An isoleucine in a loop near the target's C-terminus was touched by two loops of the starting binder at once. The target was a nucleotidyltransferase domain protein from an unclassified Veillonella, and the binder a nanobody, numbered here sequentially along its chain. Every structure and effect described was computed, with predicted interface quality standing in for measurement.

Target: MKTLDEIRNLIAPVLELYHVKSAYLFGSYARGEATETSDVDLFVVFDNDSISLFEVGGLLETLKEVLQMDVDLLTDGNKLTKRFQENLYRDMIHIYGDIYGEQRYIS

Starting nanobody: QVQLVESGGGLVQPGGSLRLSCAASGFISSLSTMAWFRQAPGKEREGVSWLYLRVDLATYVDSVKDRFTISRHNANNTVYLQMNMLKPEDTAIYYCAAQRRGTYGLGPRNFQYWGQGTQVTVSS

In silico complex, binder last:
């Protein structure tokens, strides 16, 4: 199991390469409940609206490789139910990029 | 109720160090995030550093990254800001702030509890 600082440091170069504006951790790692088998749950916001599914898939596979862990990747292009959005926003913590980037999606 | 009291400000030369303290009292178990904000003369209050209390994870604005360290000591309910390699542009009133559980966002309007501030002056 990796610490949150280790996760942050490993993923930062990958997020920069894929032009991620900001990223947030959610799920068990954000709640302090992670175990050795827990996925890393990431919500990412991109700099632009035209990122392709191929690029998102590349980001996901690169994150899995760098972390050597399973990764669940959620993007600002995903359609989410209101209940899921509320749960996401309740738990998520900032780990990369624009400190105030979340305001577009949670305020 | 939560009450926050800052201390540790002062006058220091460029390149020097200071450690700010924020003592919290009251219903502190209701808090999710503690933070340091600062306000320079003629400028708006800005975030400096945040500590997510549940997971003990720190976040910093780029201008202070690698120079400032936020930490806490649970036994006395105190959050610290260690400020190293201080520059004249770090001169400001520094405020401790806290956010209730269930609140999200790192801007000042998302923080419910505020200290009175402590002055930091970096001058030769």
């Amino acid at each position: 199991m990796k610490t949150l600082d280790e996760i942050r440091n490993l993923i930062a170069p990958v997020l920069e390469l894929y032009h991620v504006k900001s990223a947030y951790l959610f799920g068990s790692y954000a709640r302090g409940e992670a175990t050795e088998t827990s996925d890393v749950d990431l919500f990412v916001v991109f700099d632009n609206d035209s990122i392709s599914l191929f690029e998102v898939g590349g980001l996901l596979e690169t994150l899995k490789e760098v972390l050597q862990m399973d990764v669940d990747l959620l993007t600002d292009g995903n359609k989410l139910t209101k209940r899921f959005q509320e749960n996401l926003y309740r738990d998520m913590i900032h780990i990369y990029g624009d400190i105030y980037g979340e305001q577009r999606y949670i305020s | 109720q939560v009450q926050l009291v800052e201390s540790g400000g002062g006058l220091v030369q460029p390149g020097g160090s200071l450690r700010l303290s924020c003592a919290a009292s009251g219903f502190i178990s209701s808090l999710s995030t503690m933070a340091w904000f600062r306000q320079a003369p003629g400028k708006e209050r800005e975030g400096v550093s945040w500590l997510y209390l549940r997971v003990d994870l720190a976040t910093y604005v780029d201008s202070v990254k690698d120079r400032f360290t936020i930490s806490r000591h649970n036994a006395n309910n105190t959050v610290y800001l260690q400020m190293n390699m201080l520059k004249p542009e770090d001169t400001a009133i520094y405020y401790c702030a806290a956010q209730r559980r269930g609140t999200y966002g790192l801007g000042p309007r998302n923080f419910q509890y505020w200290g009175q501030g402590t002055q930091v002056t970096v001058s030769s």

That isoleucine, target I99, lay against the binder's W50 in CDR2 and L106 in CDR3. Elsewhere, CDR2 met target L4, R8, R31, I93, H94 and Y100, while CDR3 reached target Y89 and I106. Each design was compared with the template, the best design so far, initially the starting nanobody.

## Positions 33 and 106

The T33->I + L106->N variant was predicted to perform far worse than the template, with no reliable docking. T33, in CDR1, had made no stable contact, whereas L106 had rested on target I99. A small amide may suit that hydrocarbon partner poorly.

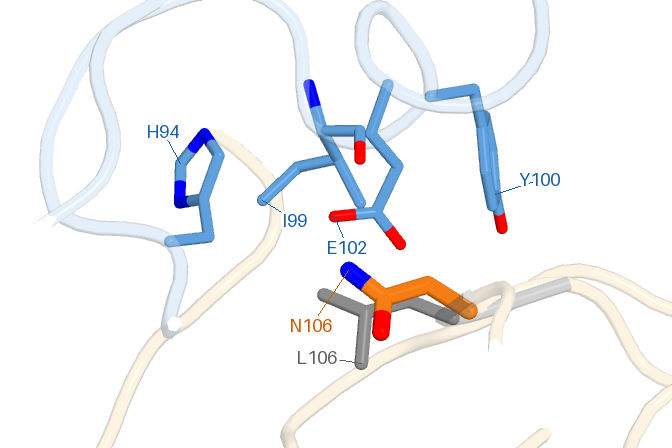
L106->N on the template pose near target I99 and Y100, with the old side chain gray, the new orange and target residues blue. Each close-up shows one of several predicted models, with close polar atoms joined by dashes; the text follows the consensus of the predictions, so the two can differ.

## Positions 50 and 106

There was reason to expect that W50->Y + L106->V made binding much weaker. No convincing complex emerged. W50 had covered target I99 and Y100, and shrinking it together with L106 plausibly left I99 poorly enclosed.

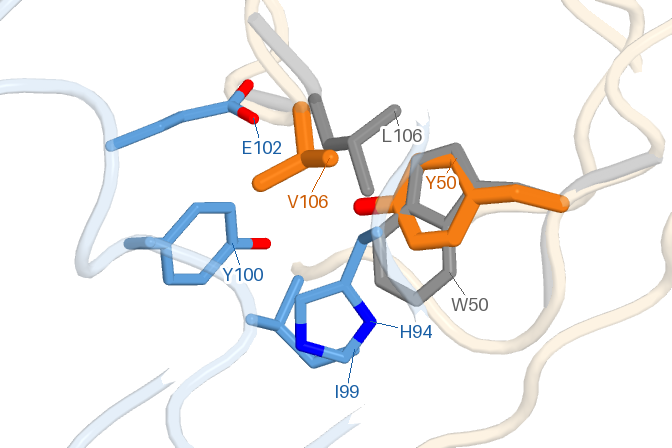
W50->Y + L106->V on the template pose near target I99 and Y100.

## Positions 59 and 104

T59->R + Y104->F brought a large predicted impairment and an uncertain pose. Binder T59 had grazed target R8, which an arginine might repel. Binder Y104, which had lain against target Y89 and I106, lost only its hydroxyl.

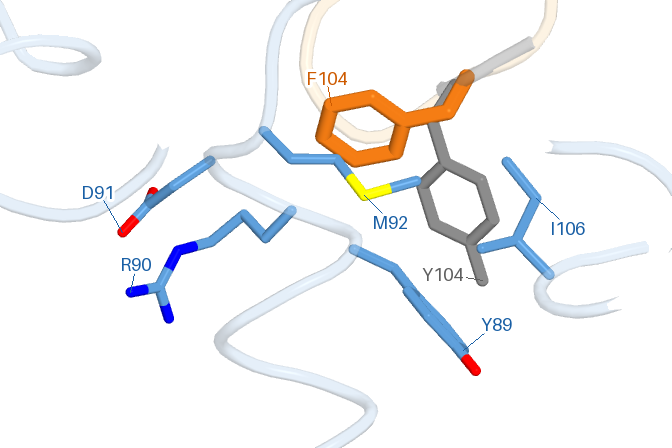
Y104->F on the template pose near target Y89 and I106.

## Aspartates in CDR2

With Y52->D + L57->D, the modelled binder greatly underperformed the template and had no dependable placement. Y52 had contacted target I93 and hydrogen-bonded to the H94 backbone, while L57 had touched target L4, R8 and I93. Burying two carboxylates on this largely nonpolar patch was probably costly.

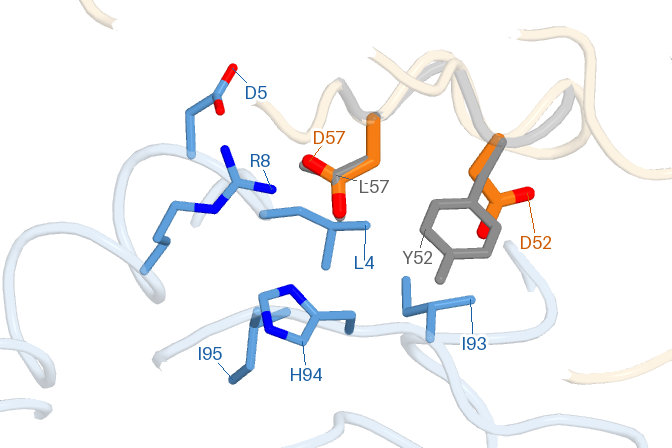
Y52->D + L57->D on the template pose near target L4, R8 and I93.

## Positions 52, 54 and 104

The Y52->I + R54->G + Y104->T variant fared far worse in prediction, without a trustworthy pose. All three side chains became smaller, presumably giving up cover over target I93, R31 and Y89, respectively.

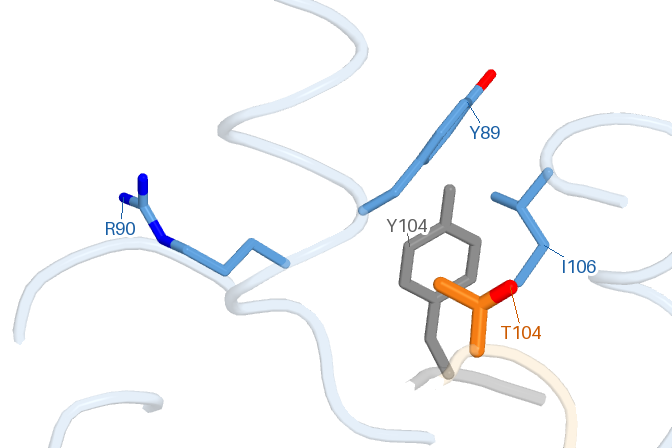
Y104->T on the template pose near target Y89 and I106.

## Serine and histidine in CDR2

Y52->S + L57->H was expected to weaken binding greatly, and docking was unresolved. Both original residues had shielded target I93, a task that a short serine and a polar imidazole seemed ill suited to share.

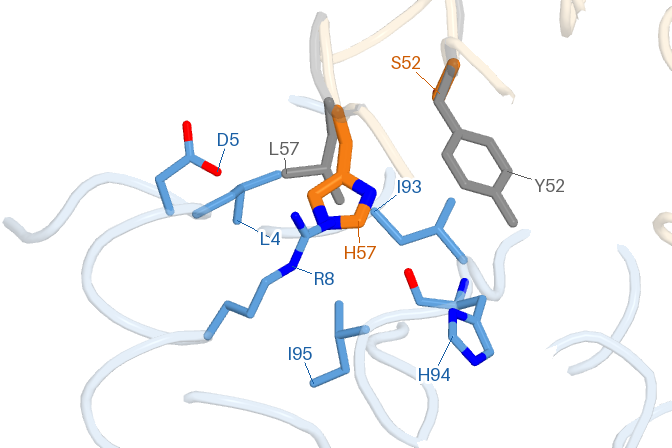
Y52->S + L57->H on the template pose near target L4, I93 and H94.

## Charges in CDR3

The binder was changed by Q99->K + R109->E, and severe predicted impairment followed, with no credible pose. Binder Q99 had lacked a stable contact and R109 had only brushed target Q103, so the contacts did not explain the loss.

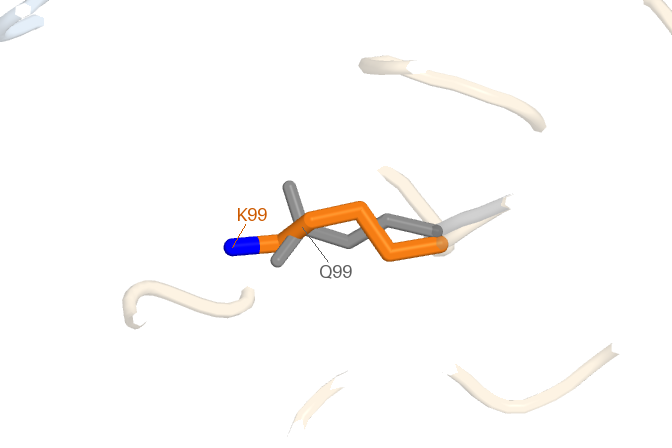
Q99->K on the template pose, with no target residue close enough to draw.

## Positions 55, 105 and 107

With V55->G + G105->F + G107->N, the modelled binder underperformed the template and could not be placed securely. The first mutation removed the side chain resting on target L4. The others replaced CDR3 glycines that had skimmed target E102, Y100 and Q103, possibly restricting the loop.

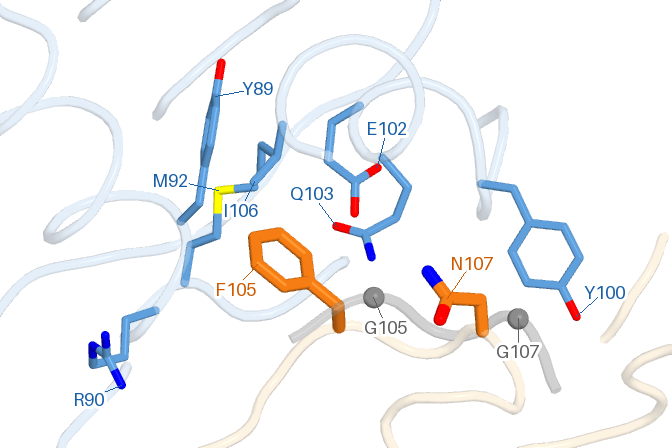
G105->F + G107->N near target Y100, E102 and Q103.

## Positions 55, 59 and 107

The V55->F + T59->K + G107->Q variant was predicted to perform far worse, again without a settled pose. Phenylalanine may have crowded target L4, and lysine would have brought positive charge near target R8.

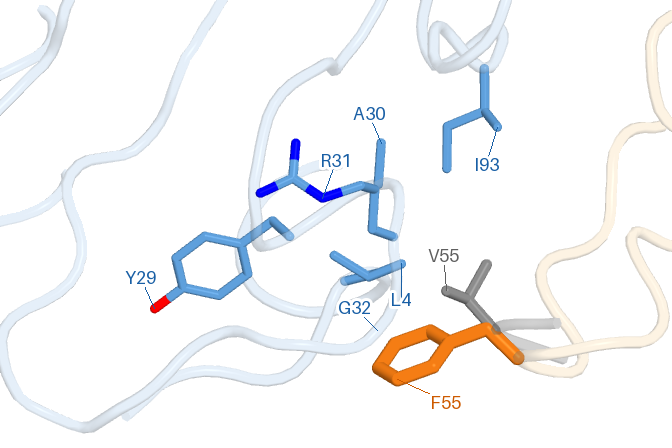
V55->F on the template pose near target L4, A30 and I93.

## Positions 52, 55 and 57

Y52->F + V55->M + L57->Y gave reason to expect much weaker binding, and no reliable complex. Binder position 52 lost its hydroxyl, while 55 and 57, both beside target L4, grew. Crowding was possible, but no mutation was isolated.

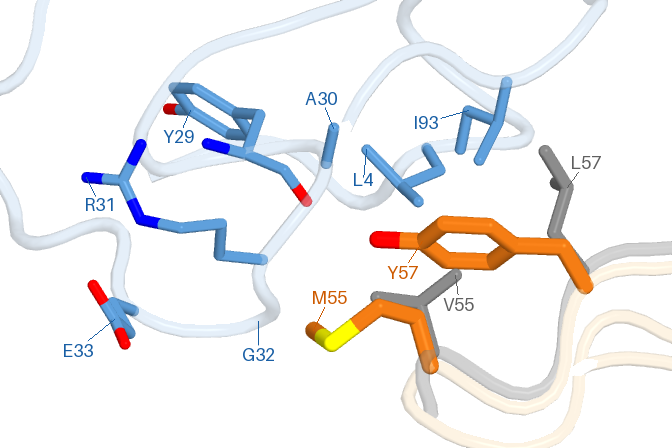
V55->M + L57->Y on the template pose near target L4 and I93.

## Histidines in CDR2

R54->H + L57->H caused a large computed impairment and left the pose in doubt. Histidine may have lacked arginine's reach toward target R31 and leucine's nonpolar fit against target L4 and I93.

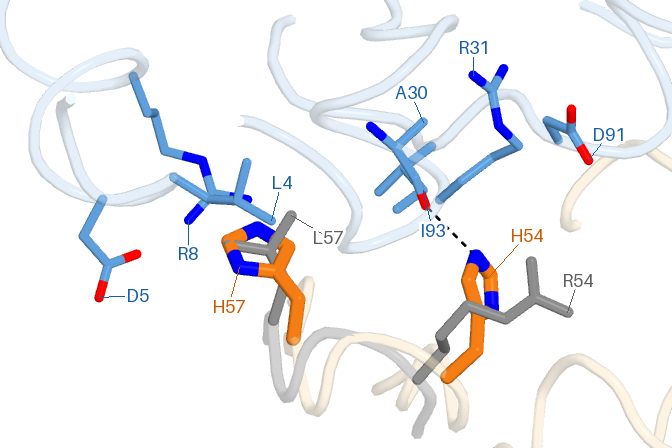
R54->H + L57->H near target L4, R8, R31 and I93.

## Positions 106 and 107

With L106->I + G107->E, the binder fell far below the template in prediction and docked unconvincingly. Isoleucine altered the branching against target I99, while glutamate added bulk and charge where glycine had skirted target Y100. Either might have disturbed CDR3.

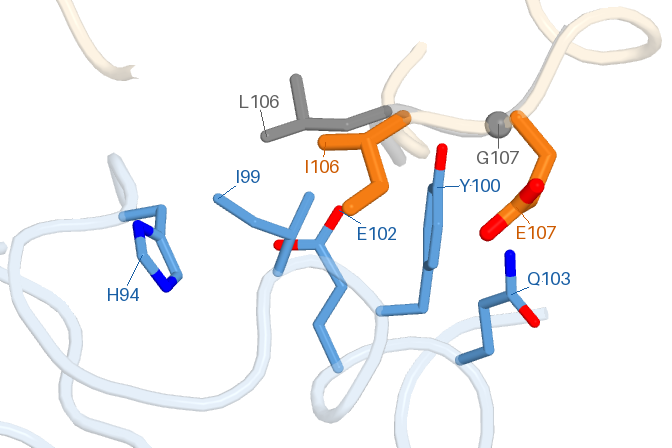
L106->I + G107->E on the template pose near target I99, Y100 and Q103.

## Positions 104 and 105

The Y104->M + G105->Y variant was predicted to perform far better and became the template. Binder M104 kept target Y89, exchanged I106 for Y24 and M92, and formed a backbone-to-backbone hydrogen bond with Y89. Its flexible chain probably fitted where a rigid ring could not.

Binder Y105 lay against target E102, which glycine had hardly reached, and the backbone of framework G47 gained a hydrogen bond to target Y100. The two mutations shared the credit.

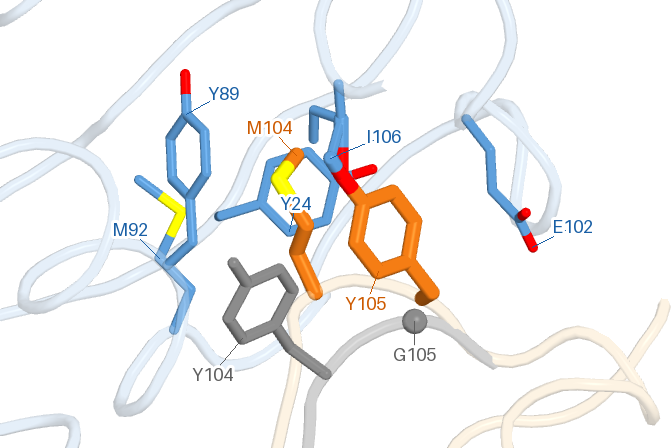
Y104->M + G105->Y near target Y24, Y89, M92 and E102, with the old binder laid onto the new pose.

## Positions 52, 108 and 109

Y52->N + P108->L + R109->K was expected to make binding much weaker. Binder N52 still touched target I93 but lost the bond to the H94 backbone, and both position 108 and W50 parted from target Y100.

Binder K109 gained a salt bridge with target E102, R54 bonded to the target backbone at A30 and D91, and G107 did so at I99. These polar gains apparently could not repay the losses.

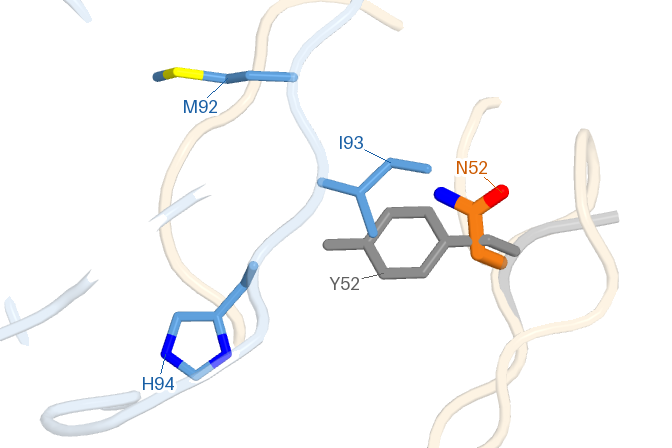
Y52->N near target M92, I93 and H94.

## Positions 103, 106 and 107

T103->N + L106->Y + G107->E produced a large predicted impairment, with no secure pose. Binder T103 had only grazed target Y89, R90 and M92. Tyrosine and glutamate may have overfilled the space beside target I99 and Y100.

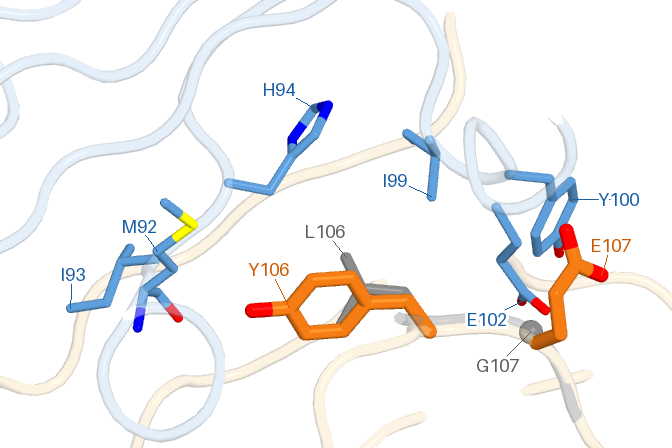
L106->Y + G107->E on the template pose near target I99 and Y100.

## Positions 28, 104 and 105

With I28->T + M104->Y + Y105->G, the modelled binder underperformed the template. Position 28, in CDR1, had no stable contact before or after. The two reversions lost the contacts with target Y24 and M92, the bonds to Y89 and Y100, and most of the contact with E102, supporting the value of the methionine and tyrosine pair.

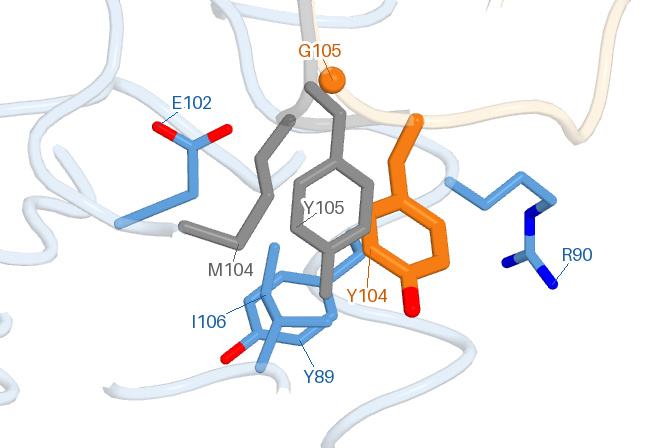
M104->Y + Y105->G near target Y89, E102 and I106, with the old binder laid onto the new pose.

## Positions 50, 104 and 105

The W50->I + M104->I + Y105->K variant was predicted to perform far worse, and its placement was unreliable. It removed the binder's rings from target I99, Y100 and E102, and set a shorter, branched residue beside target Y24. Any attraction between lysine and E102 seemed insufficient.

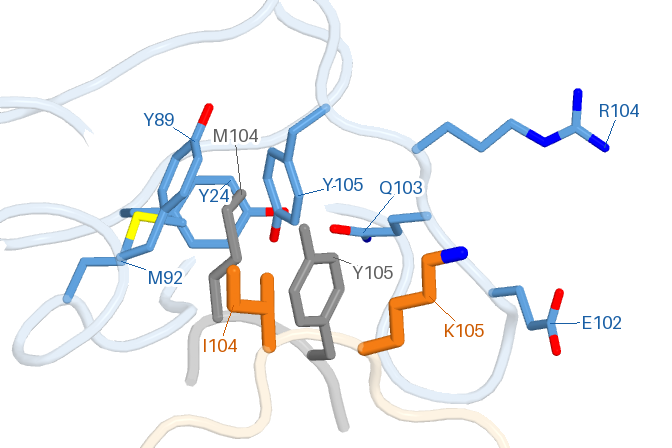
M104->I + Y105->K near target Y24, Y89, M92 and E102.

## Positions 52, 57 and 106

There was reason to expect that Y52->F + L57->M + L106->H made binding stronger, and this design became the template. Binder F52 gave up the hydrogen bond to target H94 but lay against I93, H94 and I99. Binder M57 added target I93 and I95 to the template's L4 and R8, plausibly through its longer reach.

Binder H106 stayed on target I99 and formed backbone-to-backbone hydrogen bonds with I99 and Y100. Elsewhere, binder R54 gained a salt bridge with target D91, M104 reached F43, and P108 settled on Y100. Y52->F had also appeared in a losing design, so its effect probably depended on its companions.

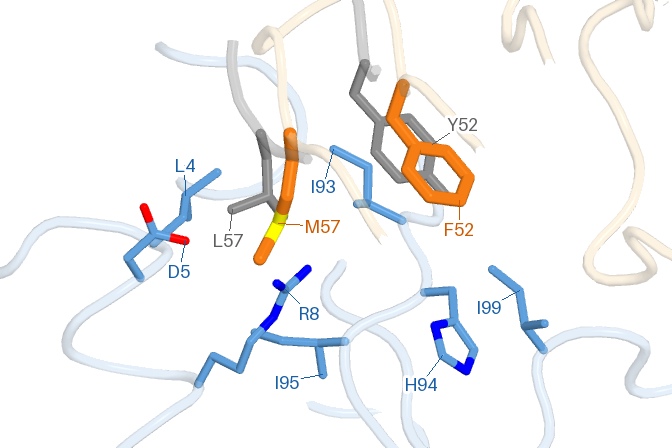
Y52->F + L57->M near target L4, R8, I93, H94, I95 and I99.

## What the target favored

The best design carried Y52->F + L57->M + Y104->M + G105->Y + L106->H. It was predicted to be far better than the start, although its interface was modelled with only moderate confidence.

Final nanobody: QVQLVESGGGLVQPGGSLRLSCAASGFISSLSTMAWFRQAPGKEREGVSWLFLRVDMATYVDSVKDRFTISRHNANNTVYLQMNMLKPEDTAIYYCAAQRRGTMYHGPRNFQYWGQGTQVTVSS

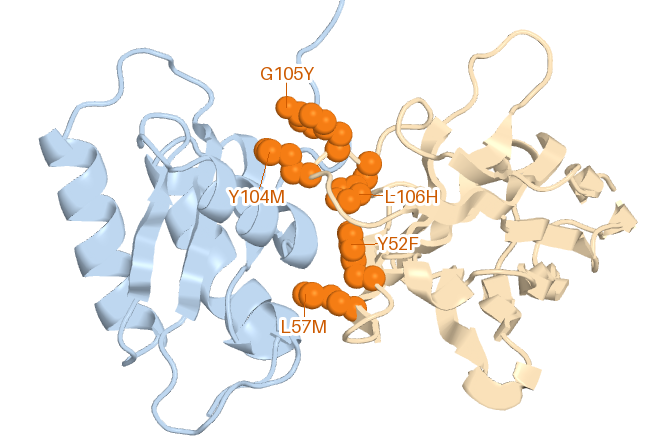
The final complex, with the target pale blue, the binder pale orange and side chains differing from the start as orange spheres.

In CDR2, the predictions favored broad nonpolar cover: W50 over target I99 and Y100, an aromatic ring at 52 over I93 and H94, and compact V55 with flexible M57 beside L4. Binder R54 supplied a charge for target D91, while A58 and T59 hydrogen-bonded to target R8.

In CDR3, they favored methionine at 104 among target Y24, F43, Y89 and M92, tyrosine at 105 against target G101 and E102, and histidine at 106, its backbone paired with target I99 and Y100.

Because mutations always came in groups, the cautions were tentative. The predictions disfavored designs that shrank W50, put small or charged residues at 52 and 57, placed positive charge at 59, or replaced G107. Added polar bonds were not enough when the cover over target Y100 was lost.